Scientist: The target is a GIY-YIG catalytic domain-containing protein from an unclassified Curtobacterium: MSALPSAARPEDVLARAVGDAVQVLNGQLRRAGAADVPNAPGLYAIWADGAVTEQLGIGSQGRAAPIYIGKAERSLRDRDLRAHFGVDGAKVRSGSSTLRRSLSALLADELELRPVPRGKTASDASKGFSLHPEDEGRLSTWMQDRLELATWALPVGLGIRLGDVESRVIRHWDPPLNIVHAPTSRTALRAARAALRFRAHDTIP

The starting binder is a nanobody, numbered sequentially along its chain: EVQLVESGGGLVQAGGSLRLSCVASGITISGNNLAWYRQPPGNERDWVATISGGLIVYADSVKGRFTVSRDNAKNTLYLQMNSLEPEDTATYYCWDNNNQIWGQGTLVTVSS

Computed backbone of the complex, before any changes:
Amino acid sequence: MSALPSAARPEDVLARAVGDAVQVLNGQLRRAGAADVPNAPGLYAIWADGAVTEQLGIGSQGRAAPIYIGKAERSLRDRDLRAHFGVDGAKVRSGSSTLRRSLSALLADELELRPVPRGKTASDASKGFSLHPEDEGRLSTWMQDRLELATWALPVGLGIRLGDVESRVIRHWDPPLNIVHAPTSRTALRAARAALRFRAHDTIP
Amino acid sequence: EVQLVESGGGLVQAGGSLRLSCVASGITISGNNLAWYRQPPGNERDWVATISGGLIVYADSVKGRFTVSRDNAKNTLYLQMNSLEPEDTATYYCWDNNNQIWGQGTLVTVSS
């Protein structure tokens, strides 16, 4: 007897997709370095070993959990390799990447990252930050050397929103670099990002 | 070296049945998200069905007539097509979502 009725309910489809995403993002598809990344929408997981998590100050009971979960609505390849990791000569600006801003905040002193105002329109500490161009390259190199990427391409035809899968996967793993949808408050991470933002603007009265 | 090879296509009368096979080599498809697509003559490639873990989902146009199954021991994905209609005429492709690869296709022609 089949476990599902002839017309699968939307919540059953979502729950199975979440389970599949967790399995794929956790195990046999965990790839290091320049792994071939799908040119498709989906989720990605950033993995790090114990040395990296200690360096970032984000120790976790779930060392078998990724440090970050994200989604790409159009292309995992463009989002991960080009926008986040800066491979293939892609121009990268940390101001456009929540992942990079968080890593910048946690690695600023160790990698000597110099925060700058975000573009010419960012004149206030509350507006955000990027890194000096040379330091963007240094962060990209660190990410390429120290982080691992796993991806899950969204299967066609499920009729579910990618964001719904993302939020459930984030709740499942509670990754230390995720703020939105995370079960645990990220007060320390937010504070670190705010401090780096203030340094970028150097406008404290 | 890594490929998906479909077979089982051919000419069939309306109301008839066919069983398509997609054999993987160079990769293991057990546990992968797999799908069948079809491309009618002169048209875009259309999604037919997906198998993802224990989940199987069908396009409305084929629901109740087509059945997807998988034999992990034979590294093979199947599509059983019953009650075929002329509108089912197409080249059928299997797709491995995890590895992002297409098969070469097998032609199904349904005559009235």
């Amino acid at each position: 007897m089949s476990a599902l009725p002839s017309a699968a309910r939307p919540e059953d489809v979502l729950a199975r997709a979440v389970g599949d995403a967790v399995q794929v993002l956790n195990g046999q598809l965990r790839r290091a370095g320049a792994a071939d990344v799908p040119n498709a929408p989906g989720l990605y997981a950033i993995w790090a070993d114990g040395a990296v998590t200690e360096q970032l100050g984000i120790g976790s009971q779930g060392r078998a959990a990724p440090i970050y979960i994200g989604k790409a609505e159009r292309s995992l390849r463009d989002r991960d390799l080009r926008a986040h990791f800066g491979v293939d000569g892609a121009k990268v600006r940390s101001g456009s990447s929540t992942l990079r801003r968080s890593l910048s905040a946690l690695l600023a002193d160790e990698l000597e990252l110099r925060p700058v105002p975000r573009g010419k329109t960012a004149s206030d500490a509350s507006k955000g930050f990027s890194l000096h161009p040379e330091d963007e390259g240094r962060l990209s190199t660190w990410m390429q050397d120290r982080l691992e990427l796993a991806t899950w391409a969204l299967p066609v035809g499920l009729g579910i929103r990618l964001g719904d899968v993302e939020s459930r996967v984030i709740r499942h793993w509670d990754p230390p670099l995720n703020i939105v949808h995370a079960p645990t408050s990220r007060t320390a991470l937010r504070a670190a990002r705010a401090a780096l933002r203030f340094r970028a603007h150097d406008t404290i009265p | 070296e890594v490929q998906l090879v479909e077979s089982g296509g051919g000419l069939v009368q309306a109301g008839g049945s066919l069983r398509l096979s997609c054999v993987a080599s160079g990769i293991t498809i057990s546990g992968n998200n797999l799908a069948w697509y079809r491309q009618p003559p002169g048209n875009e490639r259309d999604w037919v069905a997906t198998i993802s873990g224990g989940l199987i989902v069908y396009a409305d146009s084929v629901k109740g007539r087509f059945t997807v199954s998988r034999d992990n021991a034979k590294n093979t994905l199947y599509l059983q097509m019953n009650s075929l209609e002329p509108e089912d005429t197409a080249t059928y492709y299997c797709w491995d979502n995890n590895n992002q690869i297409w098969g070469q296709g097998t032609l199904v022609t349904v005559s009235s």

Colleague: All structures and outcomes here are computed, not measured, and may not reflect real binding.

Scientist: Would p.Asn98His, in CDR3, make the binder better?

Colleague: Probably, yes. Asn98 only grazes target Val24, whereas histidine, in a shifted pose, rests against target Pro38 and forms a backbone-to-backbone hydrogen bond with Asn39. Binder Trp95 also gains contact with target Val156. The histidine ring may suit proline's surface. This mutant becomes the working design.

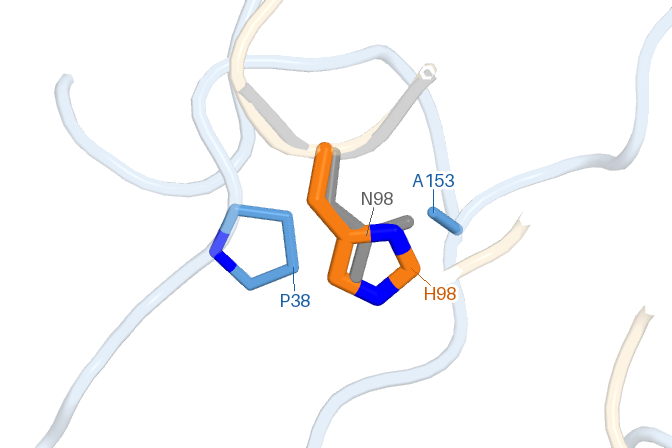
The p.Asn98His site, with the old side chain gray, the new one orange, and target Pro38 and Ala153 blue. Only one of the repeated predictions is pictured each time, with dashes for its possible hydrogen bonds; a bond that most other predictions lack is treated as absent in the text.

Scientist: Does p.Val57Arg, in CDR2, leave affinity intact?

Colleague: No, predicted affinity drops sharply. Val57 lies against target Leu158, and with arginine no reliable pose emerges. A long, charged side chain probably suits that hydrophobic contact poorly.

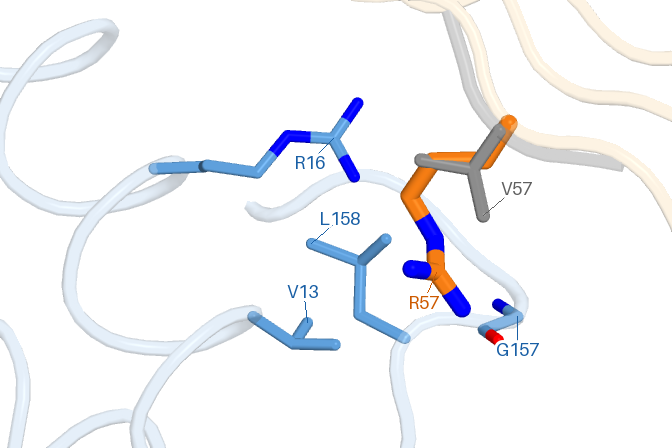
The p.Val57Arg site with target Val13, Arg16, Gly157 and Leu158.

Scientist: Is binding preserved, improved or reduced following p.Ser52Pro in CDR2?

Colleague: Reduced, in the prediction. Ser52 hydrogen-bonds to target Asp20 and touches Pro155; proline meets target Leu158 instead, in a different pose. Losing the hydroxyl or constraining the loop could be responsible.

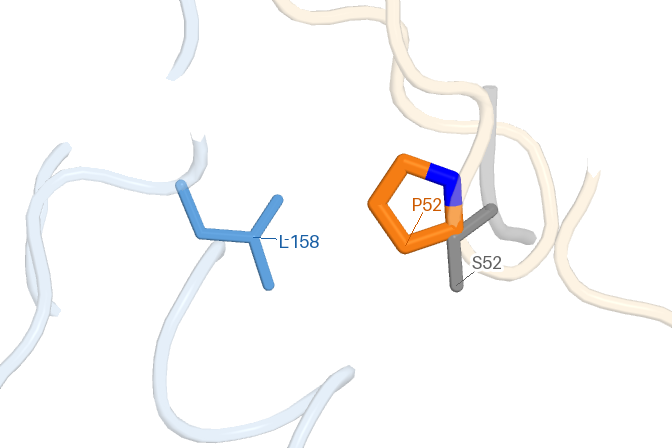
The p.Ser52Pro site with target Leu158.

Scientist: Would p.Ser52Glu make the binder better?

Colleague: Probably not; it looks far worse, and the binder cannot be placed with confidence. Glutamate would bring extra length and a negative charge toward target Asp20, plausibly replacing serine's hydrogen bond with repulsion.

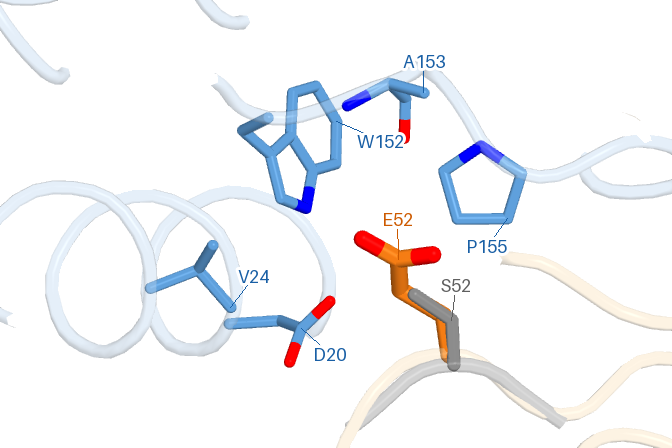
The p.Ser52Glu site with target Asp20, Trp152 and Pro155.

Scientist: Does p.Gly54Tyr, also in CDR2, leave affinity unchanged?

Colleague: No, predicted affinity increases greatly. Glycine scarcely reaches target Asp20. Tyrosine hydrogen-bonds to it through its backbone and lies against Gln23 and Val24 on the same helix. The ring's added coverage seems to outweigh a lost contact between binder Asn33 and target Pro155. This is now the working design.

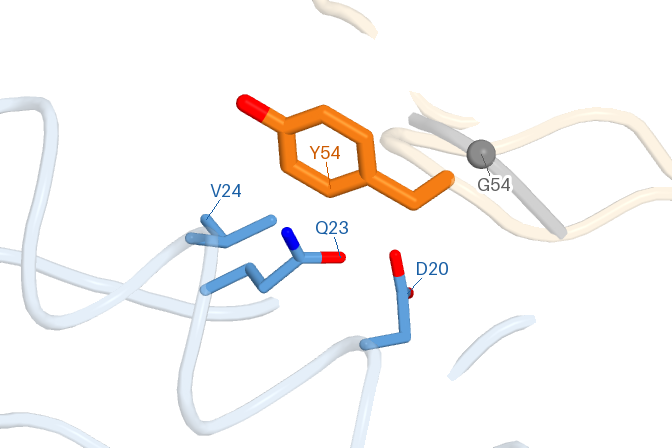
The p.Gly54Tyr site with target Asp20, Gln23 and Val24.

Scientist: How does binding fare with p.Leu55Ala and p.Tyr58Met in CDR2, plus p.His98Gly?

Colleague: It is predicted to fall steeply, with no dependable pose. The mutant removes the side chains through which Leu55 meets target Arg16, Asp20 and Leu158, and His98 meets target Pro38. Binder Tyr58 has no consistent target contact. Lost packing is a likely cause, but the three effects cannot be separated.

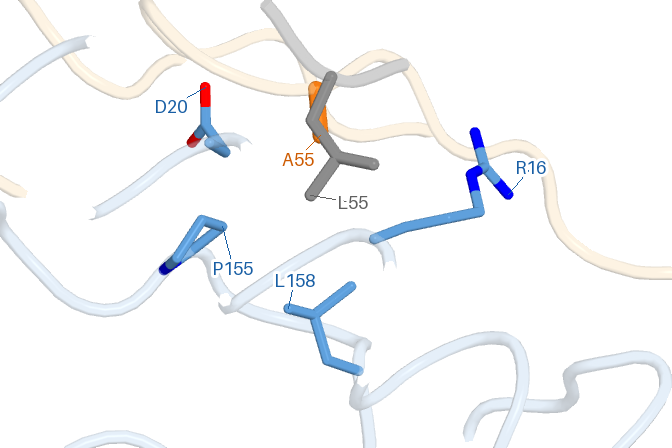
The p.Leu55Ala site with target Arg16, Asp20 and Leu158.

Scientist: Would p.Val57Ile make the binder better?

Colleague: Probably not; it looks about the same. Both branched hydrophobic side chains touch target Leu158, and the extra carbon apparently adds little. The working design keeps valine.

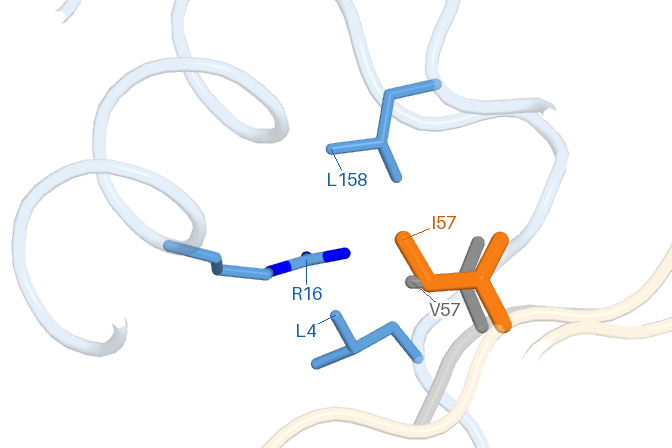
The p.Val57Ile site with target Leu4, Arg16 and Leu158.

Scientist: Is affinity unchanged when p.Val57Ile comes with p.Gly53Ala in CDR2 and p.Asn97Gln in CDR3?

Colleague: No, it is expected to increase. Gln97 keeps asparagine's hydrogen bond to the target backbone at Leu154, adds one at Val156, and nestles against Ala40 and Val156. Binder position 53 still only brushes target Asp20 and Val24, and position 57 still meets Leu158.

Elsewhere, binder Asn33, Thr50 and Tyr54 gain packing against target Pro155, Val156 and Asp20, respectively, while binder Tyr37 loses Val156 and Leu55 loses Leu158. Glutamine's longer reach may help, but no mutant isolates it. All three mutations enter the working design.

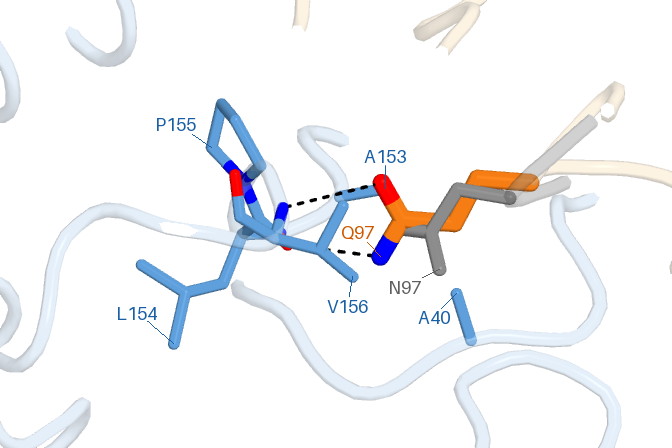
The p.Asn97Gln site with target Ala40, Leu154 and Val156.

Scientist: Is binding preserved, improved or reduced following p.Asn33Ile in CDR1?

Colleague: Reduced, as modelled. Asn33 hydrogen-bonds to the backbone of target Ala153 and touches Pro155. Isoleucine touches both, but its side chain cannot make that bond, and binder His98 loses contact with Ala153. Packing alone seems a poor substitute.

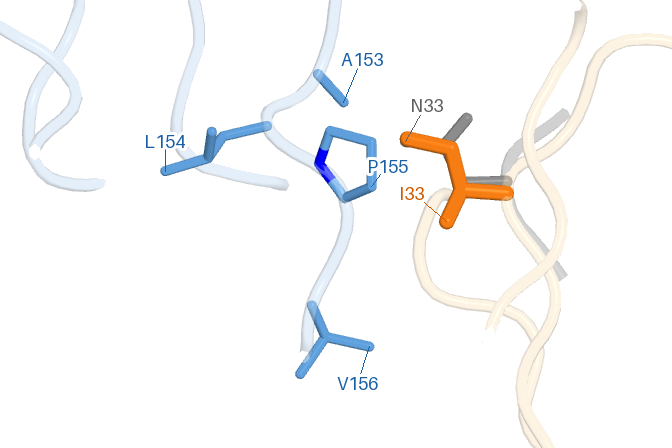
The p.Asn33Ile site with target Ala153 through Val156.

Scientist: Would p.Thr50Phe, in CDR2, make the binder better?

Colleague: Probably not; it looks much worse. Thr50 sits against target Pro155 and Val156 and hydrogen-bonds to the latter's backbone. Phenylalanine retains only the Pro155 contact. Binder Asn33 and Ser52 lose that proline, and framework Trp47 loses target Gly157, suggesting that the ring crowds this loop. A new hydrogen bond between binder Asp60 and target Ser6 does not compensate.

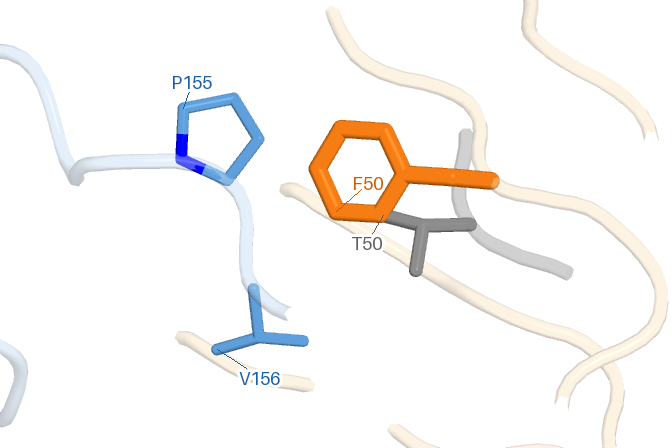
The p.Thr50Phe site with target Pro155 and Val156.

Scientist: Does combining p.Asn33Asp with p.Leu55Tyr and p.Ile56Asp, the latter two in CDR2, leave affinity intact?

Colleague: No, predicted affinity falls a long way, and no credible pose remains. In the working design, Asn33 bonds to target Ala153, Leu55 leans on target Arg16 and Asp20, and the Ile56 backbone bonds to Arg16. Added charge and bulk could disturb these contacts, though each mutation's share is unknown.

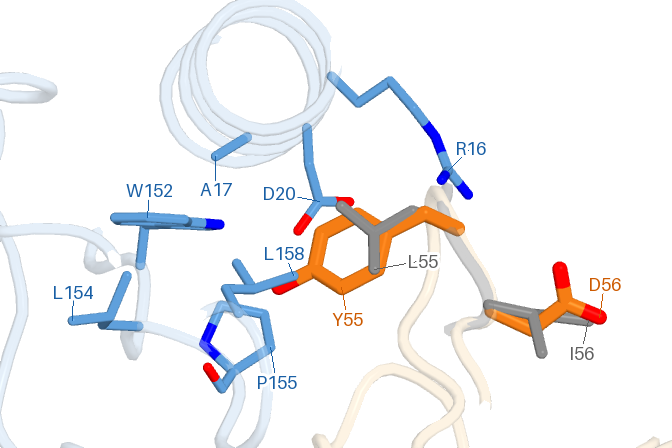
The p.Leu55Tyr and p.Ile56Asp sites with target Arg16, Asp20 and Leu158.

Scientist: What happens to binding following p.Asn33Met?

Colleague: It is greatly reduced in the prediction, which settles on no trustworthy pose. Methionine is longer and lacks the amide that bonds to target Ala153, so both shape and chemistry may be at fault.

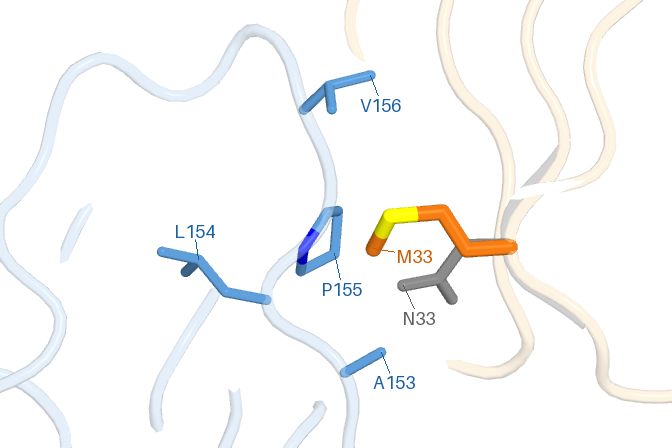
The p.Asn33Met site with target Ala153 through Val156.

Scientist: Would p.Asn33Gln, p.Ser52Asn and p.Ala53Tyr together make the binder better?

Colleague: Probably not; it looks far worse, with the binder's placement uncertain. All three side chains grow, which might spoil the hydrogen bonds from Asn33 and Ser52 to target Ala153 and Asp20, or crowd the helix that Ala53 only skims. No single mutation can be blamed.

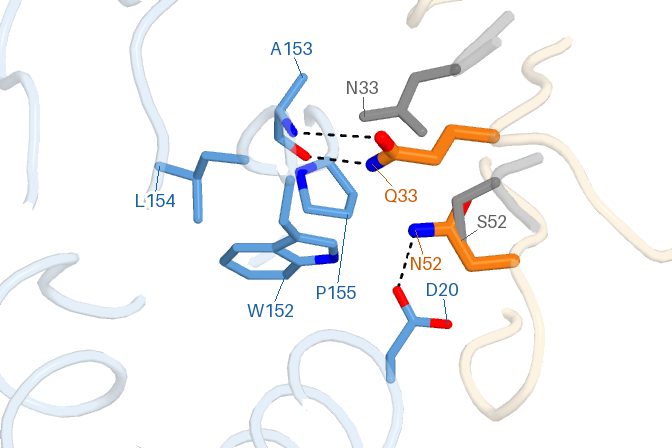
The p.Asn33Gln and p.Ser52Asn sites with target Asp20, Ala153 and Pro155.

Scientist: Does p.Asn33Leu leave affinity intact?

Colleague: No, computed affinity drops heavily. The pose changes, the bond to target Ala153 disappears, and leucine hardly reaches Pro155. Leucine is close to asparagine in size, which suggests that the polar amide matters.

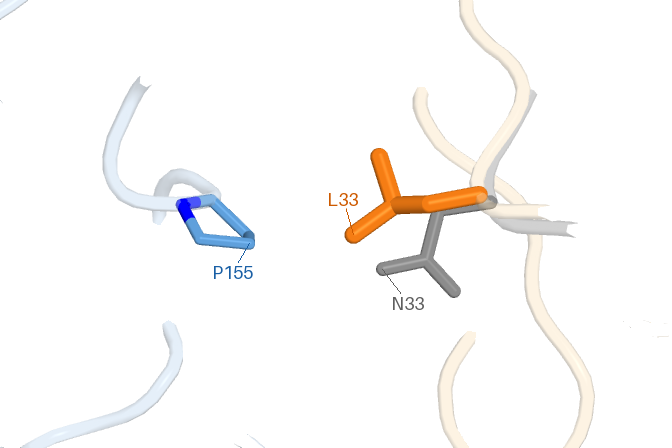
The p.Asn33Leu site with target Pro155.

Scientist: Is binding preserved, improved or reduced following p.Asn33Asp alone?

Colleague: Reduced, the prediction says. Aspartate keeps the contact with target Pro155 but loses the bond to Ala153. Binder Trp95 also loses target Val156, and binder Asn99 its hydrogen bond to target Arg77. Asparagine probably donates a hydrogen bond to a backbone carbonyl, which charged aspartate cannot do despite its similar shape.

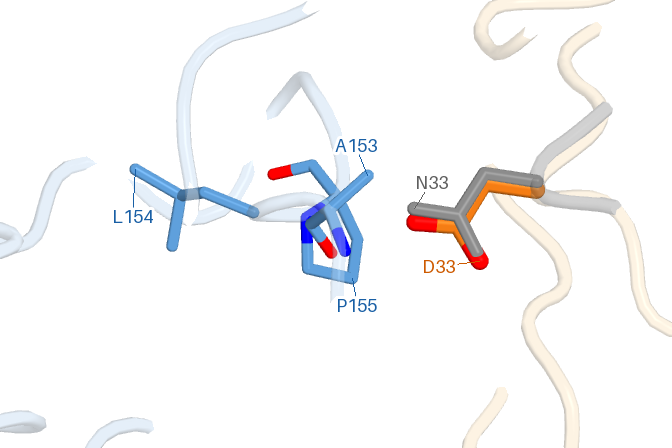
The p.Asn33Asp site with target Ala153, Leu154 and Pro155.

Scientist: Would p.Leu55Asp and p.Ile56Val, with p.Asn99Val in CDR3, make the binder better?

Colleague: Probably not; it looks much worse and yields no convincing pose. Aspartate would replace leucine's packing with a like charge beside target Asp20, and valine at 99 lacks the amide that bonds to target Arg77. Ile56 bonds to target Arg16 through its backbone, which valine could in principle preserve. The individual effects remain unresolved.

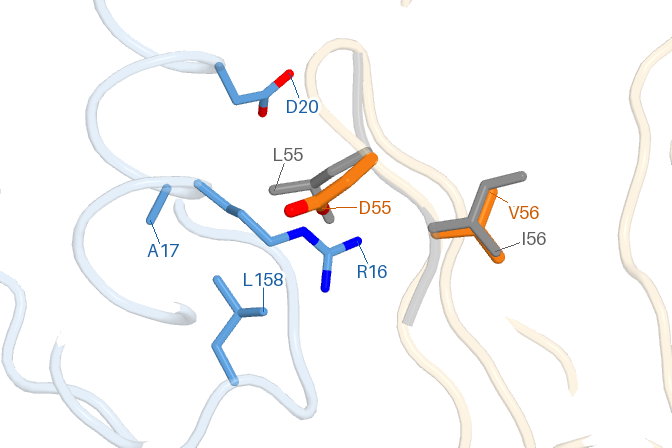
The p.Leu55Asp and p.Ile56Val sites with target Arg16, Ala17 and Asp20.

Scientist: Which design is best overall?

Colleague: The one carrying p.Gly53Ala, p.Gly54Tyr, p.Val57Ile, p.Asn97Gln and p.Asn98His, predicted to be far better than the start, with a confidently modelled interface: EVQLVESGGGLVQAGGSLRLSCVASGITISGNNLAWYRQPPGNERDWVATISAYLIIYADSVKGRFTVSRDNAKNTLYLQMNSLEPEDTATYYCWDQHNQIWGQGTLVTVSS

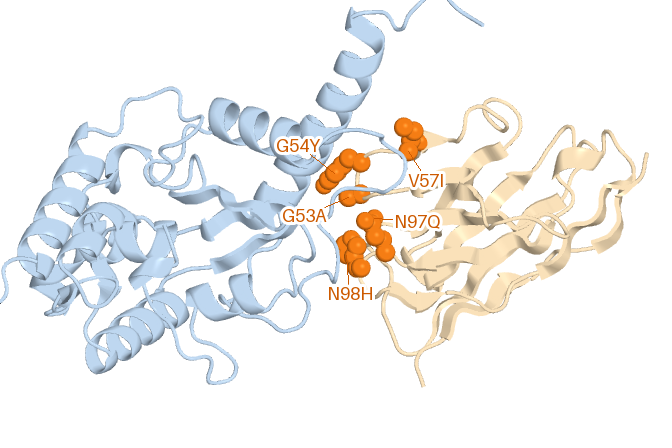
The whole final complex, with the target pale blue, the binder pale orange, and side chains that differ from the start as orange spheres.

Scientist: What does this target want from a binder?

Colleague: Along the target stretch from Ala153 to Leu158, the predictions favor neutral polar side chains that hydrogen-bond to its backbone: binder Asn33, Thr50 and Gln97. Hydrophobic Trp47, Trp95 and valine or isoleucine at 57 supply the packing around them.

On the target helix from Arg16 to Val24, they favor a small hydrogen-bond donor at binder position 52, tyrosine at 54 and leucine at 55, though 55 changes only in combinations. In CDR3, His98 suits target Pro38 and Asn39, while polar Asn99 and Gln100 reach target Arg77 and Asn39.

They disfavor replacing Asn33, a bulky ring at 50, proline at 52, arginine at 57, and negative charge facing target Asp20.